# Fitting a small helical binder to a PAC2 family protein

Start with a tryptophan. It sits in a loop of our target, a proteasome assembly chaperone (PAC2) family protein from a Chloroflexota bacterium, and two helices of a 79-residue minibinder gather around its broad ring.

Here is the target: MSALTFHDRPELRDPVMVLAFLGWNDAAESASGVIRYLRRKARTERLAEIDPDEFFVFTEDRPHVRLRDSRTREIRWPLTDFTPARFEGAERDFILGLGTEPHLRWKAFSAHVAEVALELGVSEIITVGGLLADTPHTRPVPVSGSAHPLERMQELGFEPSSYQGPTGIVGAIGDMCREQDIAHVGLWASVPHYVSGGQNPRATQALLTQLNEIYALGLDLSDLEGRARRYDAQVAEALKDNSEMREYVQKLEASAEPSDEGAGAAAEATPERLSSTDALKEIDRMLRGDEEETA

And here is the starting binder: MKELKKLLAELIDYLIEKSDPEMQAALKRLKRAVKKSESYSFLFRVFFFLYRIAMSNGTDSRAIKSLLKMIQEVMRKQQ

Folding the sequences together gives this model.
């Protein structure tokens, strides 16, 4: 029995699939926030889902029981679902996918994503993600990009990634896209690590701005700007009486690579990998820096 | 600050368990510095370092995910 279930197979105009996954690659819910925002703008019914039963270790991501009414209990499983979307200003349609990063059988999971894409005529998949970064909250959120094939990467002005190391479900999906001759675009928001304990609408806005530009969605993001300004005010209020944190932010601002102008928010896509040697050096630096503060 | 130090120390202990002897020694020194620190910026840099270690190792343990989430929430409240 297949884990993939279709409820509908609508006819879509040159569709693009937009994917996000809760988990490690969703810092401050920046990427899952993209899908939720788009779903609010184009409310539709689920057309497909991937059952989680063979892909999750449920003691690592434990489902919750909820009450539907006084006598009915329901388990909320971490399924991946897909909804169609059409935006008034856009000439193409979309499939919005949201799930939690699975623990197991990523090749099989990615094959189900491919099946949804191929069955509905999708020729391009875009994944959105967010990672914690050593970047100040006072500057525009950097967005890094990657793409396949090379022609698509060049069209978007992205640079090849030099990342080597562990990968996630987004990497597995990218590999599947290459195998199936499906174009893949990856976007990553850099989320300031010191303000990451809640949702970051600035990061979601940065990702949506890129989607708007790449796919001509025609979305007016002004409602999100209002939320983003309230977020800015909350961060400023939280930091106003902490001179130590203000100095830290100033150091980040002084050392931050430019993310304005020319770059189009397409900075280096992946988090810096730490080798054992680099990790040992970093510990030494932190310990020496702490001593220097007392001297 | 007390809660932040406690959670960071717990995360360091978890990483020590998974590390070779040289890294264990370094992490033990870091843990002591965390316990003695009066600096939020130092503690936040320690958090980001530990987060990067967890990301680099591809660690998906619920324990590490839970600790990181708790630390992030405490950091948000403490500023």
């Amino acid at each position: 029995m297949s884990a993939l279930t279709f409820h509908d197979r609508p006819e879509l105009r040159d569709p693009v699939m937009v994917l996000a996954f809760l988990g490690w690659n969703d810092a401050a819910e920046s990427a899952s926030g993209v899908i939720r925002y788009l779903r609010r703008k184009a409310r539709t019914e689920r057309l497909a889902e991937i059952d989680p039963d063979e892909f999750f270790v449920f003691t690592e991501d434990r489902p919750h029981v909820r009450l539907r009414d006084s006598r009915t209990r329901e388990i909320r499983w971490p399924l991946t679902d897909f909804t169609p979307a059409r935006f008034e200003g856009a000439e193409r349609d979309f499939i919005l996918g949201l799930g939690t990063e699975p623990h197991l059988r990523w090749k099989a999971f990615s094959a189900h994503v491919a099946e949804v894409a191929l069955e509905l005529g999708v020729s391009e998949i875009i994944t959105v993600g967010g990672l914690l970064a050593d970047t100040p909250h006072t500057r525009p959120v950097p967005v890094s990009g990657s793409a396949h094939p090379l022609e698509r990467m060049q069209e978007l002005g992205f640079e090849p990634s030099s990342y080597q190391g562990p990968t996630g479900i987004v990497g597995a999906i990218g590999d599947m896209c290459r195998e199936q001759d499906i174009a893949h675009v990856g976007l990553w928001a850099s989320v300031p690590h010191y303000v990451s304990g809640g949702q970051n609408p600035r990061a979601t806005q940065a990702l949506l701005t890129q989607l708007n530009e790449i796919y001509a969605l025609g979305l007016d993001l002004s409602d999100l700007e209002g939320r983003a300004r309230r977020y800015d005010a909350q961060v400023a209020e939280a930091l106003k009486d902490n001179s130590e944190m203000r100095e830290y932010v100033q150091k980040l601002e002084a050392s931050a690579e430019p993310s304005d102008e020319g770059a189009g928010a397409a900075a280096e896509a992946t988090p810096e990998r730490l080798s054992s040697t680099d990790a040992l050096k970093e510990i030494d630096r932190m310990l020496r820096g702490d001593e220097e503060e007392t001297a | 600050m007390k809660e932040l130090k406690k959670l960071l120390a717990e995360l360091i202990d978890y990483l020590i368990e998974k590390s070779d002897p040289e890294m264990q020694a370094a992490l033990k020194r870091l843990k002591r510095a965390v316990k003695k620190s009066e600096s939020y910026s130092f503690l936040f840099r320690v958090f980001f370092f530990l987060y990067r270690i967890a990301m680099s190792n591809g660690t998906d343990s619920r324990a590490i995910k839970s600790l990181l989430k708790m630390i992030q929430e405490v950091m948000r409240k403490q500023q």

That tryptophan is the target's Trp24, and the binder helices beside it are the third and fourth. Helix 3 also runs past target residues Leu132, His193 and Met245, while helix 2 lies along the target helix bearing Ile283 and Met286.

Every structure and every verdict on binding here is computed, and none is measured. Each design makes a swap or two in the best binder so far, which we'll call the parent sequence.

## 1. R76F

A note on R76F: predicted binding goes up. In binder helix 4, Arg76 rests against the target's Gly197. Phenylalanine instead reaches Gln234, Val235 and Ala238 on a target helix. That patch is largely nonpolar, so it plausibly suits a ring better than a charge. The binder also gains salt bridges elsewhere, from Arg45 to target Glu293 and from Lys65 to target Asp61. We carry Phe76 forward.

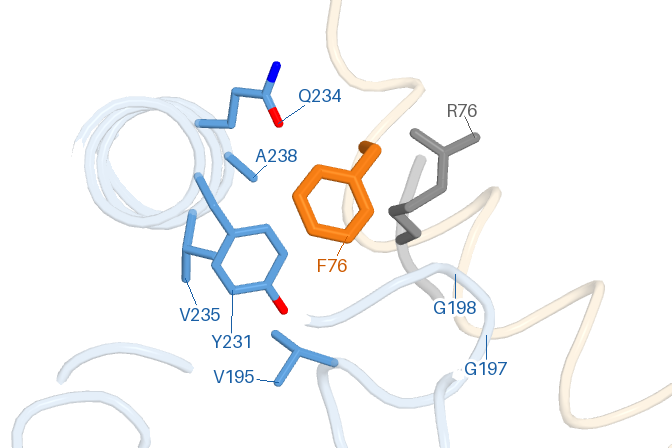
R76F near target Gly197, Gln234, Val235 and Ala238, with the old side chain gray, the new one orange and target residues blue. Throughout, dashed lines are the polar contacts of just the one model drawn; a bond that most other predictions lack is treated as absent in the text.

## 2. F48A and F76D

The variant with F48A and F76D behaves as a severely compromised binder in the prediction. The parent's Phe48 covers target Leu132, Ala133, Asp134 and His193, and its Phe76 covers the patch we just met. The variant cannot be placed reliably. Removing one ring and turning another into a charge could each be costly, and we can't separate the two. We keep neither.

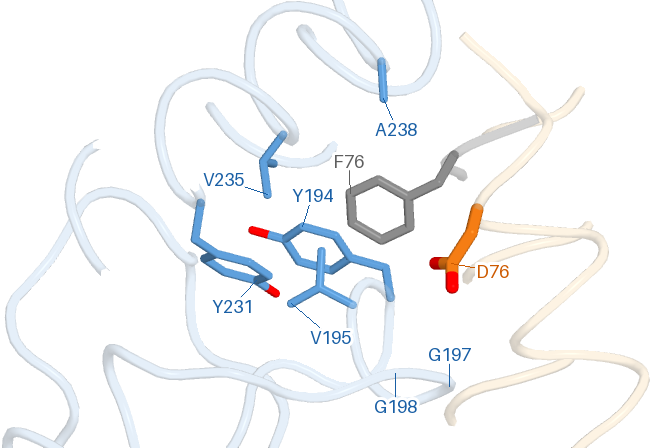
F76D, laid onto the parent's pose, near target Val195, Val235 and Ala238.

## 3. S41V and D60L

With S41V and D60L introduced, the predicted affinity holds steady. Binder Ser41 touches target Tyr248, and valine adds Glu244 and Met245. In a binder loop, Asp60 touches target Trp24 but sits near the like charge of Glu101, whereas leucine finds no lasting partner. Binder Arg45 also loses its salt bridge, so gains and losses may cancel. The parent sequence stays.

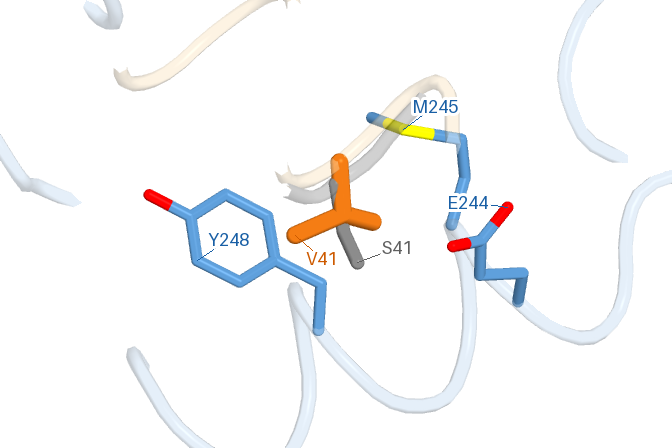
S41V beside target Glu244, Met245 and Tyr248.

## 4. Y40S and D60L

Let's talk about Y40S with D60L. The pair badly hurts predicted binding. Tyr40, at the start of binder helix 3, makes a backbone hydrogen bond to target Glu244 and leans on Met245. The variant has no trustworthy bound arrangement. Since D60L is tolerated in the previous design, suspicion falls on losing the tyrosine ring, though Y40S is never tried alone. Both swaps are dropped.

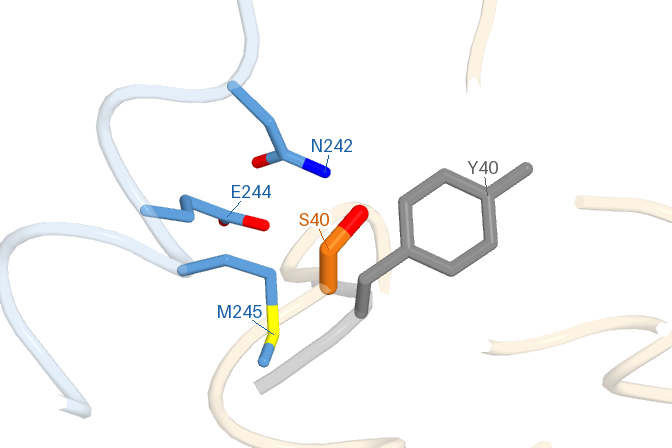
Y40S, laid onto the parent's pose, near target Asn242, Glu244 and Met245.

## 5. F48Y

Taken on its own, F48Y appears to favor binding in the model. This ring, midway along binder helix 3, stays against target Ala133, Asp134 and His193 and gives up Leu132. Meanwhile binder Tyr51, Lys65 and Leu68 come into contact with target Trp24. A hydroxyl may suit the polar company of aspartate and histidine, although no new hydrogen bond shows up. Tyr48 joins the parent sequence.

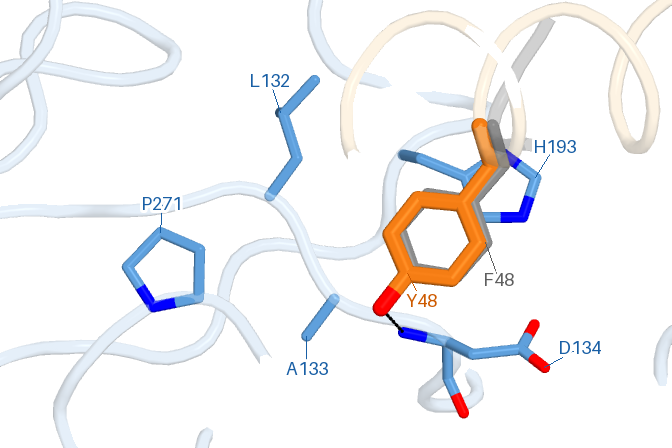
F48Y among target Leu132, Ala133, Asp134 and His193.

## 6. V46A

A note on V46A: computed binding goes down. Valine and alanine at this binder position both merely graze target Met286, so direct contact doesn't explain the loss. Farther off, binder Lys65 and Leu68 leave target Trp24, and helix 4 picks up contacts around target Ser196. Perhaps valine helps hold the binder's helices in register. We keep Val46.

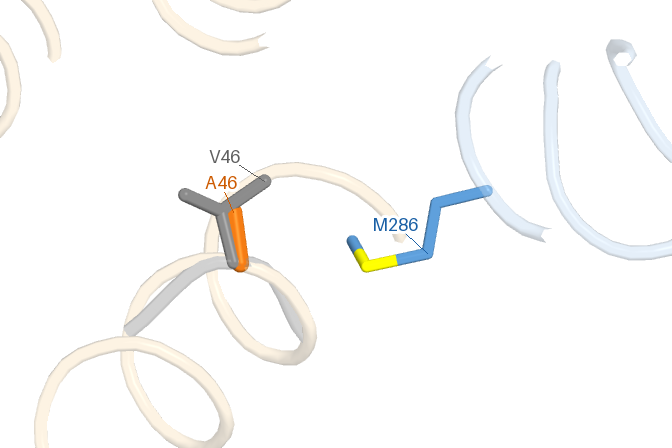
V46A next to target Met286.

## 7. A54L

Variant A54L is predicted to be a much weaker binder. Binder Ala54 lies against target Trp24, and so does the leucine. Elsewhere, binder Arg52 gains a salt bridge to target Glu272, while binder Arg45 leaves target Tyr248. Those changes hardly account for so large a drop. A reasonable guess is that the space beside the tryptophan fits a methyl group and little more. Alanine stays.

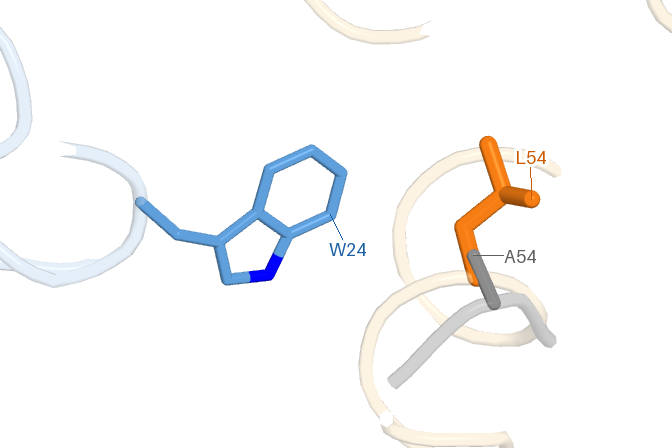
A54L against target Trp24.

## 8. K65E

With K65E introduced, the modelled affinity is about the same. Lys65, in binder helix 4, touches target Trp24, while glutamate makes no persistent contact with the target. Reversing the charge and losing that contact costs nothing evident, which suggests a peripheral position. The swap isn't carried forward.

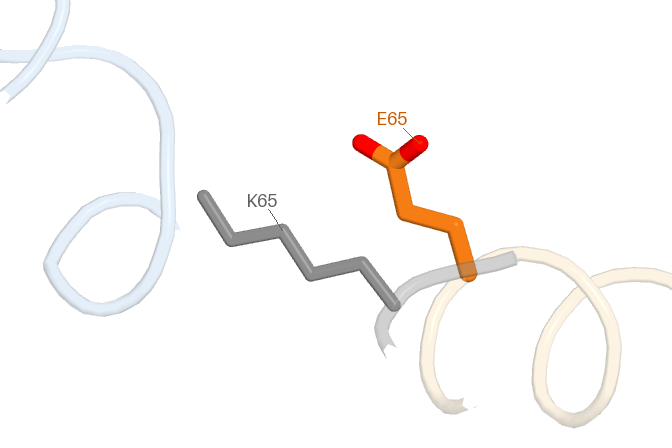
K65E, with the old binder laid onto the new pose and no target residue near enough to draw.

## 9. R29K and L30M

Now let's talk about R29K with L30M. Together they hurt predicted binding. In binder helix 2, Arg29 forms a salt bridge with target Asp284 and touches Leu287, and lysine keeps only the latter contact. Binder Met30 meets target Ile283 and Met286, just as leucine does. The missing bridge is a tempting explanation, given lysine's shorter reach, but either swap could be responsible. We leave both behind.

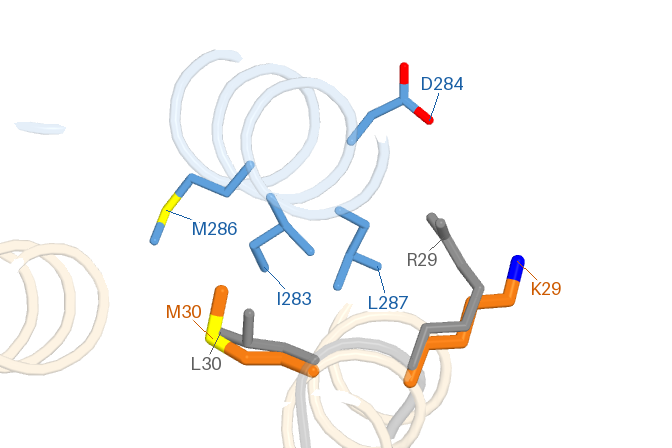
R29K and L30M facing target Ile283, Asp284, Met286 and Leu287.

## 10. Y51M

Taken on its own, Y51M appears to strongly disfavor binding in the model. Binder Tyr51 does two jobs: it nestles against target Trp24 and Leu132, and it hydrogen-bonds to the backbone of that leucine. With methionine, the binder's placement becomes uncertain. Methionine offers neither a flat ring nor a hydroxyl, and either absence could matter. Tyr51 remains.

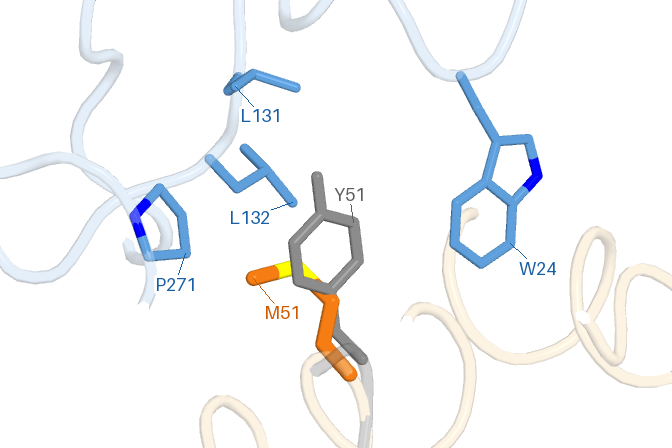
Y51M near target Trp24, Leu131 and Leu132.

## 11. L30N

A note on L30N: predicted binding goes down sharply. Binder Leu30 sits against target Ile283 and Met286, but asparagine only brushes the methionine. Binder Ile53 also loses target Leu274. Asparagine is roughly leucine's shape, so the likely trouble is a polar amide facing a greasy surface that can't replace its hydrogen bonds to water. We keep the leucine.

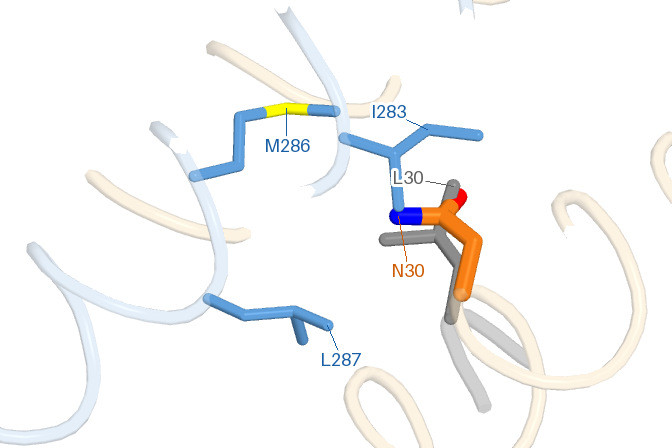
L30N facing target Ile283, Met286 and Leu287.

## 12. F44Y and M55L

The variant with F44Y and M55L behaves as an improved binder in the prediction. Binder Phe44 touches target Tyr194 and Met245, whereas tyrosine touches Met245 and Tyr248. Binder Met55 meets only target Trp24. Leucine keeps that contact, adds Leu131 and Arg273, and makes a backbone hydrogen bond to that arginine.

Binder Arg45 also regains its bridge to target Glu293. The branched leucine may fill its corner more snugly, but we can't divide the credit. Both swaps enter the parent sequence.

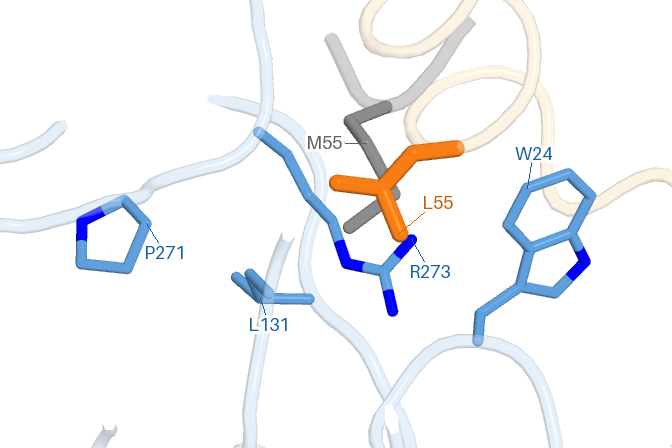
M55L among target Trp24, Leu131, Pro271 and Arg273.

## 13. R29Q and Y48V

With R29Q and Y48V introduced, the expected affinity falls steeply. No dependable complex emerges, so we reason from the parent. Glutamine lacks the charge that binder Arg29 offers target Asp284, and valine probably can't span target Ala133, Asp134 and His193 as binder Tyr48 does. Either loss, or both, may be to blame. Neither swap is kept.

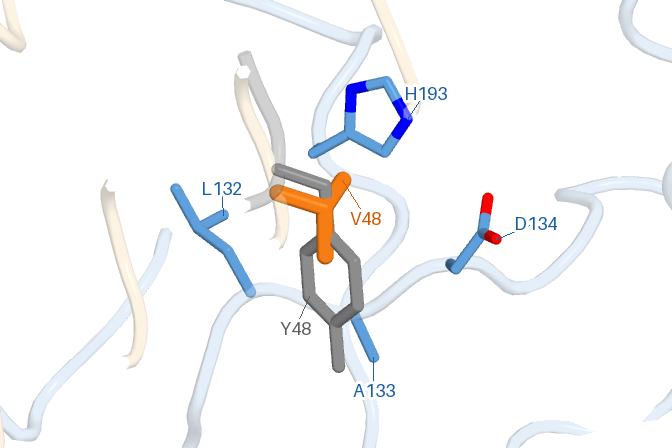
Y48V near target Leu132, Ala133, Asp134 and His193.

## 14. Y40W

Let's talk about Y40W. It hurts computed binding a great deal. In the current parent, binder Tyr40 rests against target Glu244, and tryptophan makes a backbone hydrogen bond to the same residue. Elsewhere, binder Asp60 loses a hydrogen bond to target His103. These contacts leave the size of the drop unexplained, though the larger ring may be awkward to accommodate. Tyr40 stays.

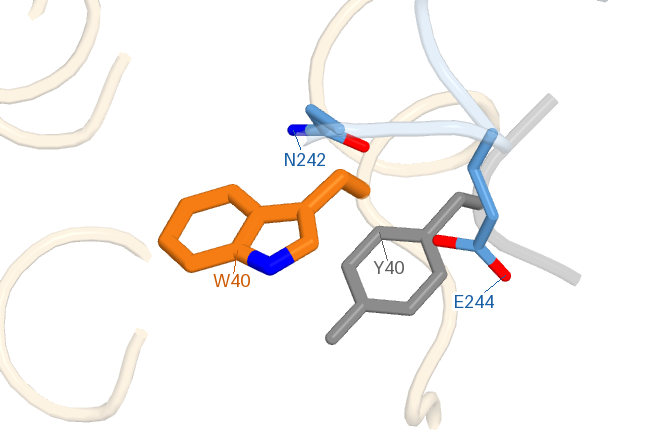
Y40W beside target Asn242 and Glu244.

## 15. F76Q

By itself, F76Q appears to disfavor predicted binding heavily. By now binder Phe76 is surrounded by target Val195, Ser196, Val235, Ala238 and Leu239, with a backbone hydrogen bond to Asn242. The glutamine variant finds no convincing position on the target. Like arginine and aspartate, glutamine is presumably too polar for this mostly hydrophobic pocket. We hold on to Phe76.

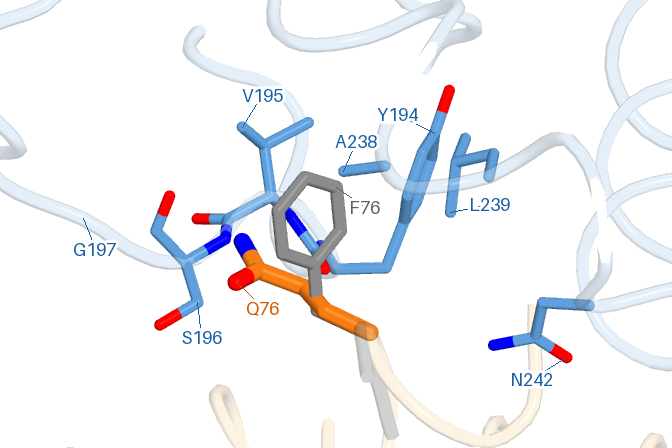
F76Q, laid onto the parent's pose, near target Val195, Ser196, Ala238, Leu239 and Asn242.

## 16. Y48F

A note on Y48F: modelled binding goes down a long way. Both binder rings touch target Ala133, Asp134 and His193, so the contacts offer no explanation. Still, the direction agrees with design 5: in two different backgrounds, the prediction prefers the ring with the hydroxyl. Tyr48 is retained.

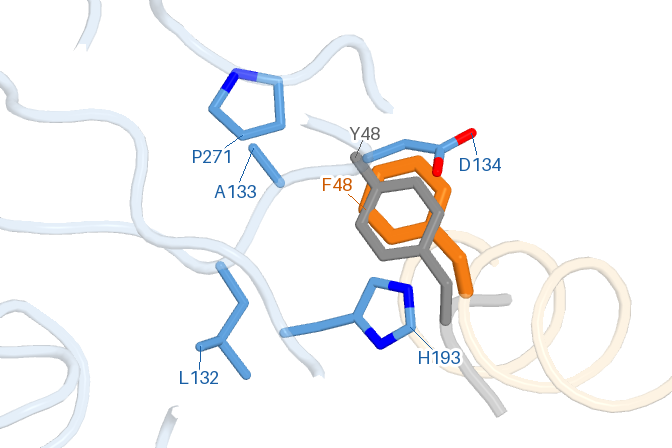
Y48F among target Leu132, Ala133, Asp134 and His193.

## What this target wants

The best binder overall is design 12, which carries R76F, F48Y, F44Y and M55L and is predicted to bind far better than the start, with a confidently modelled interface.

Here is its sequence: MKELKKLLAELIDYLIEKSDPEMQAALKRLKRAVKKSESYSFLYRVFYFLYRIALSNGTDSRAIKSLLKMIQEVMFKQQ

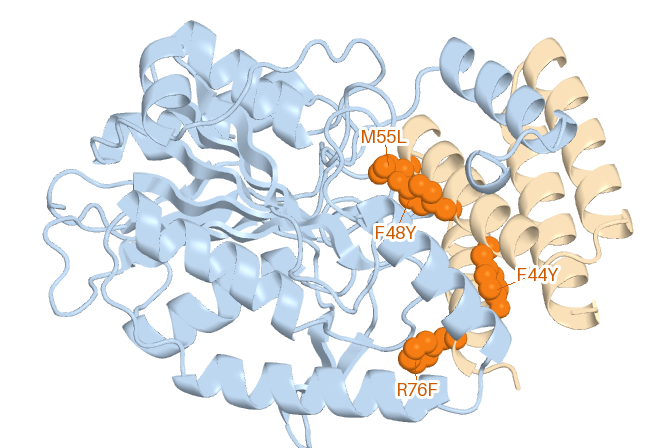
The whole final complex, with the target pale blue, the binder pale orange and the side chains that differ from the start as orange spheres.

So what do the predictions favor? At the center, they favor an aromatic face on binder helix 3. Put tyrosine at 48, against target Asp134 and His193, and at 51, where it reaches target Trp24 and the backbone of Leu132. Keep the binder's Tyr40, its Val46, and the small Ala54 beside the tryptophan. Binder Tyr44 and Leu55 are favored as a pair. Binder Phe49 is also broadly engaged, though no swap tests it.

On either side, the predictions favor nonpolar anchors: phenylalanine at binder position 76 for the pocket around target Val235 and Ala238, and leucine at 30 for the surface around target Met286. Binder Arg29, bridging to target Asp284, looks worth keeping, although it is only ever changed alongside another residue. Binder positions 41, 60 and 65 seem more forgiving.

To follow these predictions, avoid polar side chains at 30 and 76, extra bulk at 40 and 54, trimming the valine at 46, and giving up the tyrosine at 48 or 51.